Student: The target is an SCP2 domain-containing protein from Bacillaceae, possibly just one domain of it: MVDLIKAWLDEVNRKQAVRLLLKGVLFSFSVKTEQNVHTVKIENGLIFLYEEGNPPSLVKWIEAQNDVLQSILTGERKLREAVKERTAATTCTLRELLLLESLFFLAKPDITNANFTCKT

The starting binder is an antibody Fv, numbered sequentially along each chain: VH: EVQLVESGGGVVQPGRSLRLSCAASEFTFSDYNMHWVRQAPGKGLEWVALINDGGDKKYYADSVKGRFTISRDNSKNTLYLQMNSLRAEDTAVYYCARDIREGFFLSAHMDVWGQGTTVTVSS VL: EIVMTQSPAFMSATPGDKVNISCKASQDVFYKVNWYQQKPGEAAIFIIQETFFLMPGISPRFSGSGYGTDFTLTINNIESEDAAYYFCLQIKNVPNTFGGGTKVEIK

A model of the two together, with the target as the first chain:
């Protein structure tokens, strides 16, 4: 899961048109998987994994089973649809979900050379 | 505001039975998993039982398994705990609690608790 | 059944102190630990969800950390209103199990 998240972050940062969505944005959110929490930060026009200990206080989160998260991160499933269907849960606002959904859809990682599908 | 009100506590002899009720109001009871938690006098909290929103999945602490039965009536917005073969060790305040139901994994996110009802088992 | 061991059982603190409460699981619970506050004669209050996530309305002076078997609740700049019992709860497996509790007094 973390490798798929890192691949997605790299794709967002590589695509100049996608990075325009990050301009002026200061936002953190946590991805809650079955085993782990991964916190992501948008700051200074970049998106990256937050590796400095605990998540920030009052951080927003998204939670789903690993297969649902994988489908969202690869753009196969819309984040808002997963939330509406209750296969994902979140504390994000609608505006925050729309931003994240755009990033997931526009910055799909290349998974043909990566081993993302075998972990539970 | 969301409210949970327990009732049915009392003083009973060992080996007897007692049925606790928890009346729920100001939320859609049938959407939420529910718990019982107890606290013996001067002691810590002990999780007792869990029932899912539909009432078809039930889980118990080892200390009460086979003696206690959790149930619910969604048409009456009421949670129940049937306590059989009561022992002195079952003496406690019994709380009902609502699970917030935001997670998709095993959940015990008890966000709203009742005031508790006291069960005393003594001869 | 997963055993949760809290330490210390009792502590006394001065207003402004930083307080740490430890909770240790008998087996791996990932990040699946909740923290509750209970004042005498009252029902418990949910303060931290799943190690890290502060509940709405709870002071940001409270924070949590840990993974696997070792967990900590931290109270920064402790205040007299924080005098209470604190309980961890593992939620990875049923039966869910509480720690034995830590009584915090403020001088």
């Amino acid at each position: 899961m973390v490798d798929l998240i890192k691949a997605w972050l790299d794709e967002v940062n590589r695509k100049q048109a996608v990075r325009l969505l990050l301009k002026g944005v200061l936002f953190s959110f946590s991805v809650k998987t079955e085993q782990n929490v991964h916190t992501v930060k948008i700051e200074n026009g970049l998106i990256f994994l937050y590796e400095e200990g605990n998540p920030p206080s009052l951080v927003k989160w998204i939670e789903a089973q690993n297969d649902v998260l994988q489908s969202i991160l690869t753009g196969e499933r819309k984040l808002r649809e997963a939330v509406k269907e209750r296969t994902a849960a979140t504390t994000c606002t609608l505006r925050e979900l729309l931003l994240l959904e755009s990033l997931f859809f526009l910055a799909k990682p290349d998974i043909t050379n990566a081993n993302f599908t075998c972990k539970t | 505001e969301v409210q949970l009100v327990e009732s049915g506590g009392g003083v009973v002899q060992p080996g007897r039975s007692l049925r606790l009720s928890c009346a729920a109001s100001e939320f859609t009871f049938s959407d939420y998993n529910m718990h019982w938690v107890r606290q013996a006098p001067g002691k810590g909290l002990e999780w007792v039982a869990l029932i899912n929103d539909g009432g078809d999945k039930k889980y118990y602490a080892d200390s009460v398994k086979g003696r206690f039965t959790i149930s619910r009536d969604n048409s009456k917005n009421t949670l129940y705990l049937q306590m059989n073969s009561l022992r002195a060790e079952d003496t406690a305040v019994y709380y009902c609690a609502r699970d917030i139901r935001e997670g998709f994994f095993l959940s015990a996110h008890m966000d709203v608790w009742g005031q508790g009802t006291t069960v005393t088992v003594s001869s | 059944e997963i055993v949760m061991t809290q330490s210390p059982a009792f502590m006394s603190a001065t207003p402004g102190d930083k307080v740490n409460i430890s909770c240790k699981a008998s087996q791996d619970v990932f990040y699946k630990v909740n923290w509750y506050q209970q004042k005498p004669g009252e029902a418990a209050i949910f303060i931290i969800q799943e190690t890290f996530f502060l509940m709405p309305g709870i002071s940001p002076r409270f924070s949590g950390s840990g993974y696997g078997t070792d967990f900590t609740l931290t109270i920064n700049n402790i205040e007299s209103e924080d005098a209470a019992y604190y309980f961890c709860l593992q939620i990875k497996n049923v039966p869910n199990t509480f720690g034995g509790g830590t009584k915090v007094e403020i001088k």

Where does it sit?

Tutor: Across strands and loops around target Lys32, Trp61, Glu63 and Arg86. All structures and binding effects here are computational estimates awaiting experimental confirmation.

Student: Heavy-chain Phe104 touches target Arg86 and Thr87, its CDR-H3 neighbour Phe105 touches Thr33, Glu34 and Glu63 to Gln65, and light-chain Phe30 in CDR-L1 touches Gln35. Is heavy-chain F104G/F105W with light-chain F30D expected to keep, gain or lose binding?

Tutor: Likely to lose it, heavily. No reliable pose emerges, and no single mutation can be blamed.

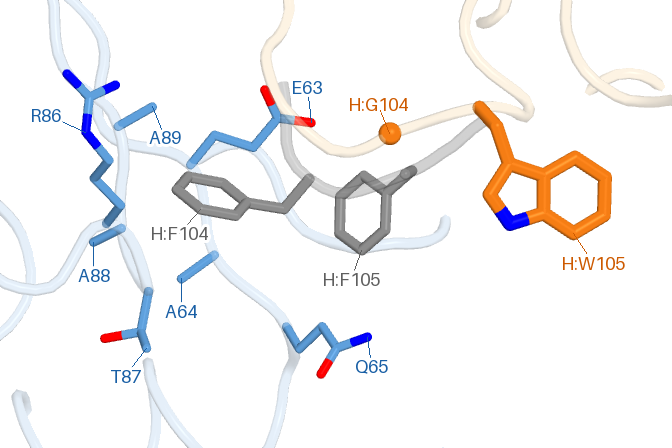
Heavy-chain F104G/F105W overlaid on the earlier pose near target Glu63 and Arg86, with old side chains gray, new ones orange and target residues blue. The close-ups each come from a single predicted structure, whose polar contacts are dashed; the discussion ignores those that don't recur across predictions.

Student: At those same positions, does heavy-chain F104Y/F105D with light-chain F30I push affinity up or down?

Tutor: Far down, the prediction says, with no dependable pose. Asp105 might repel target Glu63, but it is not tested alone.

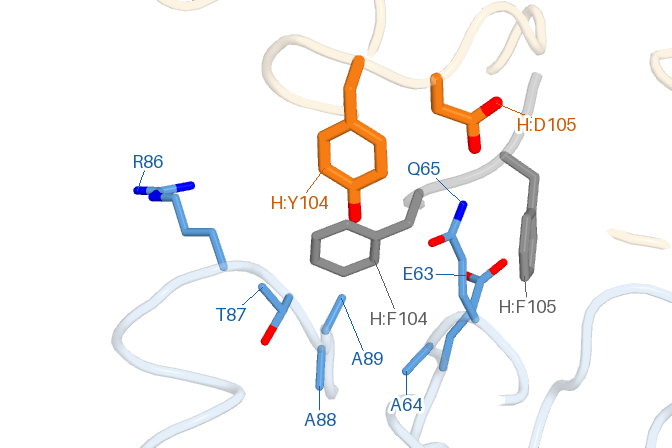
Heavy-chain F104Y/F105D overlaid on the earlier pose near target Glu63 and Arg86.

Student: Light-chain Phe53 in CDR-L2 lies against target Ser30, Lys32, Val37, Val59 and Trp61. Summarise the consequence of light-chain F30L/F53I.

Tutor: Greatly reduced predicted binding, and an uncertain placement. Isoleucine may cover that strand surface less well than a flat ring, though F30L could contribute.

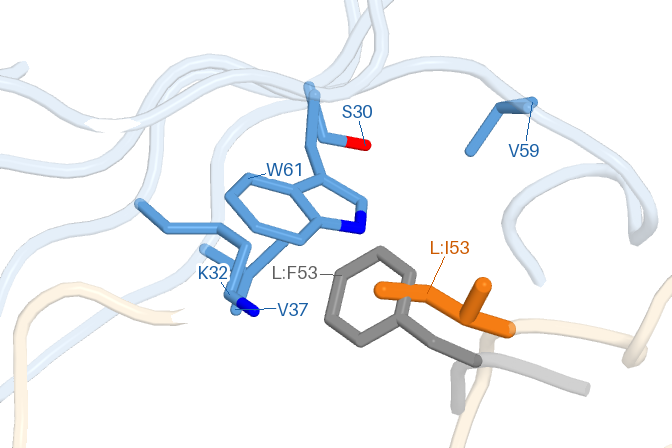
Light-chain F53I beside target Lys32, Val37 and Trp61.

Student: Light-chain Phe52 rests on target Val37, Asn54 and Pro55. Would light-chain F52Q with heavy-chain F105Y bind worse or better?

Tutor: Worse, as modelled. Gln52 retains only Pro55, and Tyr105 only Glu63 and Gln65. Either loss of packing could matter.

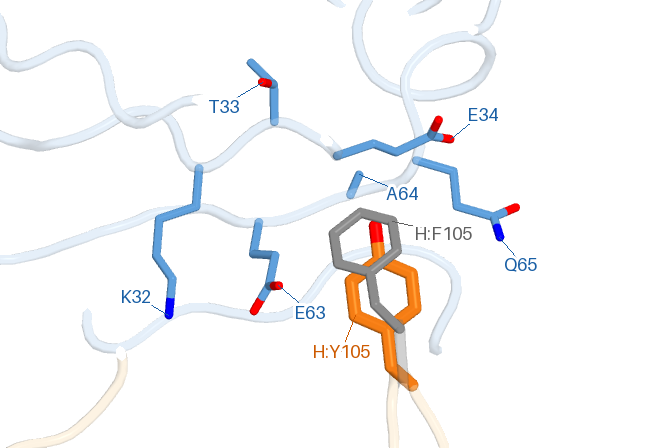
Heavy-chain F105Y beside target Glu63 and Gln65.

Student: Light-chain Glu50 forms a salt bridge with target Lys32 but sits near the like-charged Glu63. Should light-chain E50Y/F52V keep, gain or lose binding?

Tutor: Likely to keep it. Tyr50 trades the bridge for target Leu58, and Val52 holds only Pro55. New hydrogen bonds, from heavy-chain Phe104's backbone to Glu63 and light-chain Lys32 to the Glu34 backbone, may compensate. The starting design remains the running best.

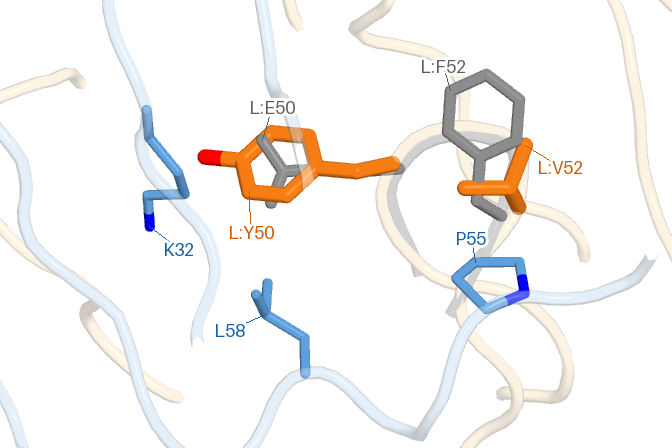
Light-chain E50Y/F52V near target Lys32, Pro55 and Leu58, with the old binder overlaid on the new pose.

Student: Light-chain Tyr31 hydrogen-bonds to the target's Thr33 backbone and lies against Gln35, Asn36 and Val37. Which way does Y31V move affinity?

Tutor: Sharply down in the model, leaving no trustworthy pose. Valine has neither the reach nor a side-chain hydrogen-bonding group, so Tyr31 looks like an anchor.

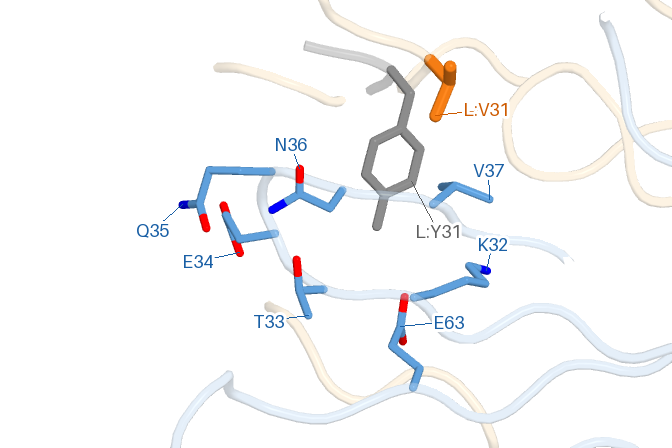
Light-chain Y31V beside target Thr33 to Val37.

Student: What follows from heavy-chain F104L, replacing the ring against target Arg86 and Thr87?

Tutor: Essentially unaltered predicted binding. Leu104 adds Ala64, Ala88, Ala89 and a backbone hydrogen bond to Glu63, yet these bring no gain. It is not kept.

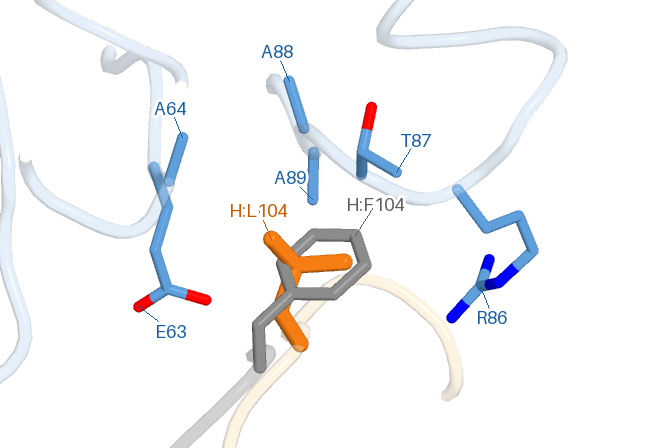
Heavy-chain F104L among target Glu63, Ala64 and Arg86 to Ala89.

Student: Would light-chain E50D, shortening the acid paired with target Lys32, make binding worse or better?

Tutor: Better, by prediction, and it becomes the running best. Asp50 keeps the salt bridge and now also nestles against Lys32, although Glu63 remains close. The shorter side chain probably fits that lysine more snugly.

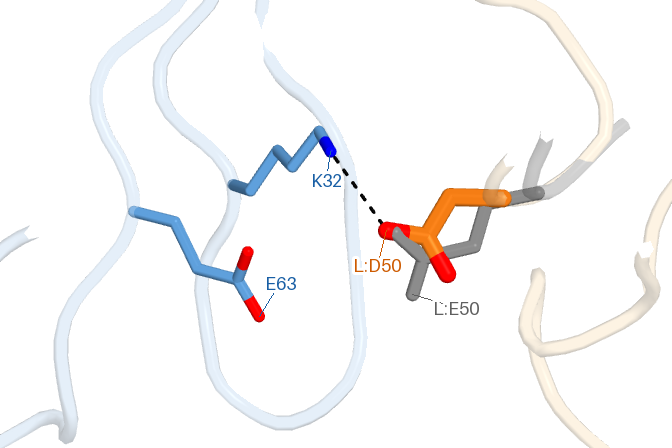
Light-chain E50D beside target Lys32 and Glu63.

Student: In that design, light-chain Leu54 touches target Ser57 and Leu58, with a backbone hydrogen bond to Ser57, and Phe52 still covers Val37, Asn54 and Pro55. Does light-chain F52D/L54K keep, gain or lose binding?

Tutor: Likely to lose a great deal. Asp52 retains only Pro55, Lys54 merely grazes Ser57, and packing around target Lys32 loosens. Charges seem ill-suited to this largely nonpolar patch.

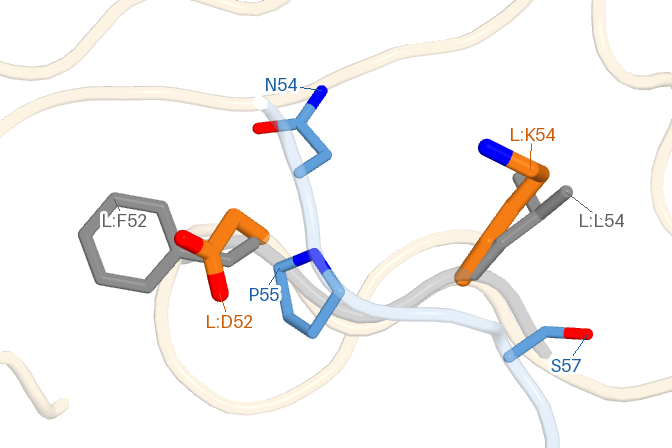
Light-chain F52D/L54K near target Asn54, Pro55 and Ser57, with the old binder overlaid on the new pose.

Student: Does light-chain F30Y, at the ring touching target Gln35, send affinity up or down?

Tutor: Neither direction, the model suggests. Tyr30 makes the same contact, with no evident role for its hydroxyl. The running best stands.

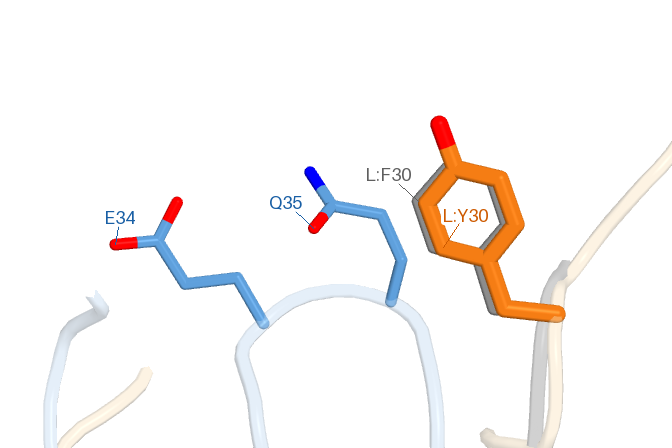
Light-chain F30Y beside target Glu34 and Gln35.

Student: Heavy-chain Phe104 now leans on target Glu63. Summarise the effect of F104I.

Tutor: Little change in computed binding, so it is set aside. Ile104 adds a backbone hydrogen bond to Glu63 and reaches Ala64 and Thr87 to Ala89, while Phe105 also gains contacts. As with leucine, touching more does not ensure improvement.

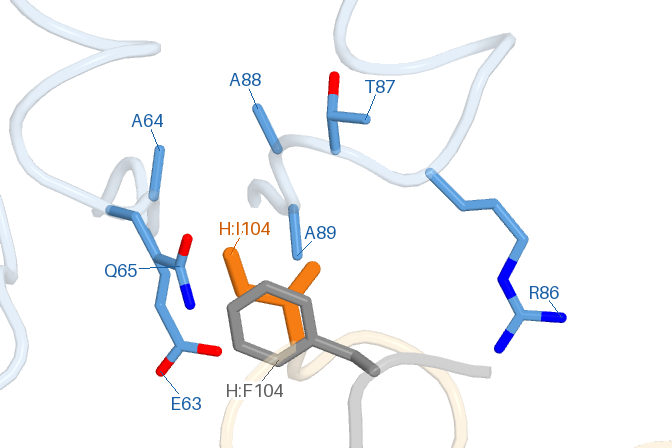
Heavy-chain F104I among target Glu63, Ala64 and Thr87 to Ala89.

Student: In the running best, heavy-chain Glu102 forms a salt bridge with target Arg86, while Phe105 has no consistent partner. Would heavy-chain E102R/F105W be worse or better?

Tutor: Better in the prediction, and both carry forward. Trp105 lies against Glu63, Ala64 and Ala88 and hydrogen-bonds to the Arg86 backbone. Arg102 rests on Arg86 despite their like charges, and heavy-chain Asp31 takes over the salt bridge. The larger indole plausibly fills this region better, but the mutations cannot be credited separately.

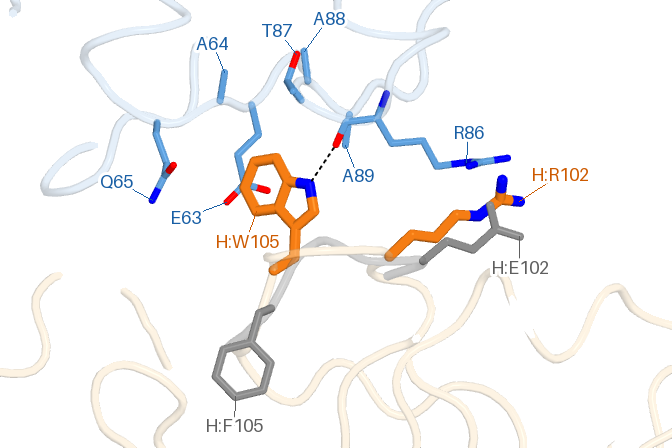
Heavy-chain E102R/F105W near target Glu63, Arg86 and Ala88.

Student: Now heavy-chain Phe104 touches target Gln65 and Thr87, light-chain Phe30 touches Gln35, and light-chain Asn96 in CDR-L3 makes no lasting contact. Should heavy-chain F104S with light-chain F30Y/N96V keep, gain or lose binding?

Tutor: Likely to gain, giving a new running best. Ser104 only brushes Gln65, Tyr30 stays on Gln35, and Val96 has no stable partner, so their own contacts explain little. Target Arg86 exchanges its salt bridge and its bond to Trp105 for hydrogen bonds with the heavy-chain Asp31 and Ile100 backbones and packing against heavy-chain Tyr32. That rearrangement may be the benefit.

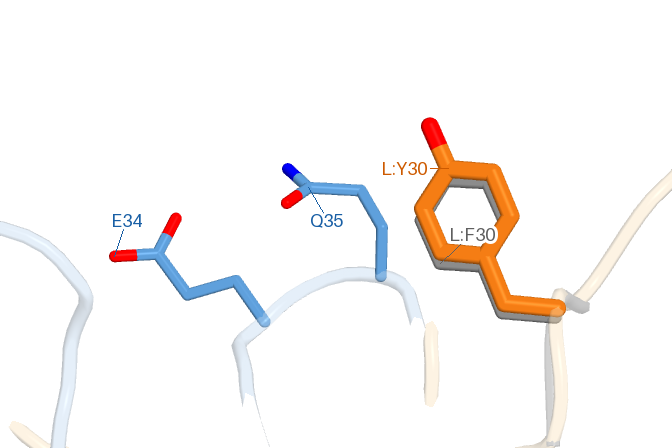
Light-chain F30Y next to target Glu34 and Gln35.

Student: Light-chain Tyr31 still bonds to the target's Thr33 backbone, and touches Lys32 and Gln35 to Val37. Does Y31W raise or lower affinity?

Tutor: It is predicted to lower it. Trp31 preserves those contacts, but heavy-chain Asp31, Tyr32 and Ile100 lose their hold on Arg86. Perhaps the bulkier ring shifts the whole antibody.

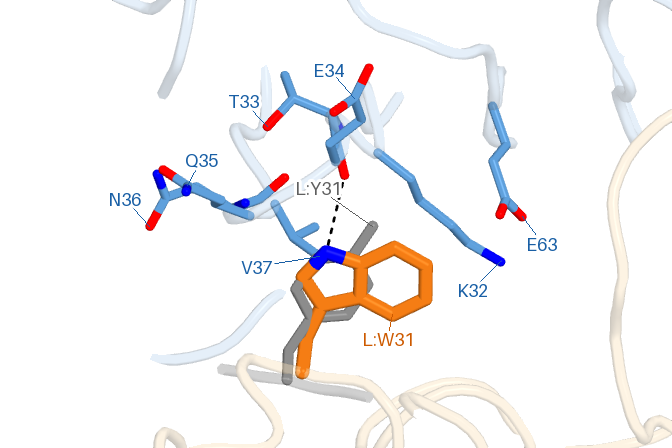
Light-chain Y31W beside target Lys32 to Val37.

Student: Heavy-chain Arg102 rests on target Arg86, and Trp105 spans Glu63 to Gln65 and Thr87 to Ala89. What is the consequence of reverting them with R102E/W105F?

Tutor: Reduced computed binding. Heavy-chain Glu102 and Asp31 both form salt bridges with Arg86, but its hydrogen bonds to the binder's backbone vanish, and Phe105 touches only Gln65. Charge pairing apparently cannot make up for the lost fit.

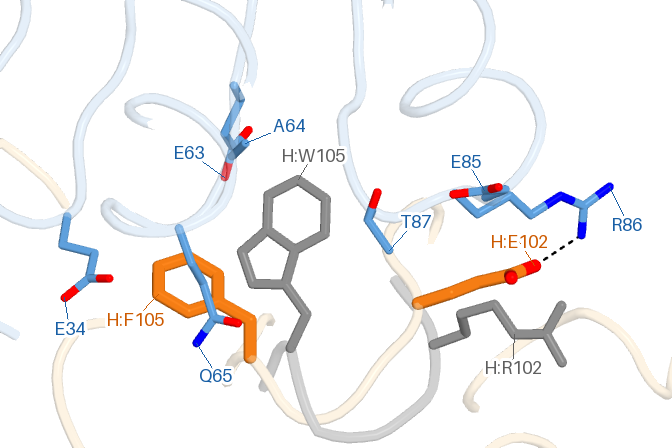
Heavy-chain R102E/W105F near target Gln65 and Arg86.

Student: Which design is best overall?

Tutor: The one with heavy-chain E102R/F104S/F105W and light-chain F30Y/E50D/N96V, predicted to bind far better than the start, with a confidently modelled interface: VH: EVQLVESGGGVVQPGRSLRLSCAASEFTFSDYNMHWVRQAPGKGLEWVALINDGGDKKYYADSVKGRFTISRDNSKNTLYLQMNSLRAEDTAVYYCARDIRRGSWLSAHMDVWGQGTTVTVSS VL: EIVMTQSPAFMSATPGDKVNISCKASQDVYYKVNWYQQKPGEAAIFIIQDTFFLMPGISPRFSGSGYGTDFTLTINNIESEDAAYYFCLQIKNVPVTFGGGTKVEIK

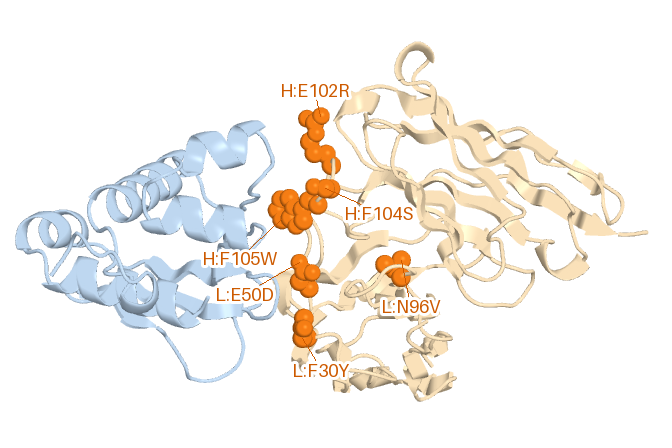
The final complex, with the target pale blue, the binder pale orange and changed side chains as orange spheres.

Student: What does this target want from a binder?

Tutor: On the light chain, the predictions favor Tyr31 against the target's Thr33 to Val37 stretch, and the short acid Asp50 against Lys32. They also support keeping nonpolar Phe52, Phe53 and Leu54 over Val37, Pro55, Leu58 and Trp61, though none is changed alone. Position 30 accepts phenylalanine or tyrosine.

On the heavy chain, they favor Trp105 together with Arg102, the indole spread between the target's Glu63 and Ala88 regions, and backbone hydrogen bonds holding Arg86. Position 104 needs no ring.

They argue against valine or tryptophan at light-chain 31, charging light-chain 52 and 54 together, and replacing several interface aromatics with nonaromatic residues at once. Extra contacts or salt bridges alone do not guarantee stronger predicted binding.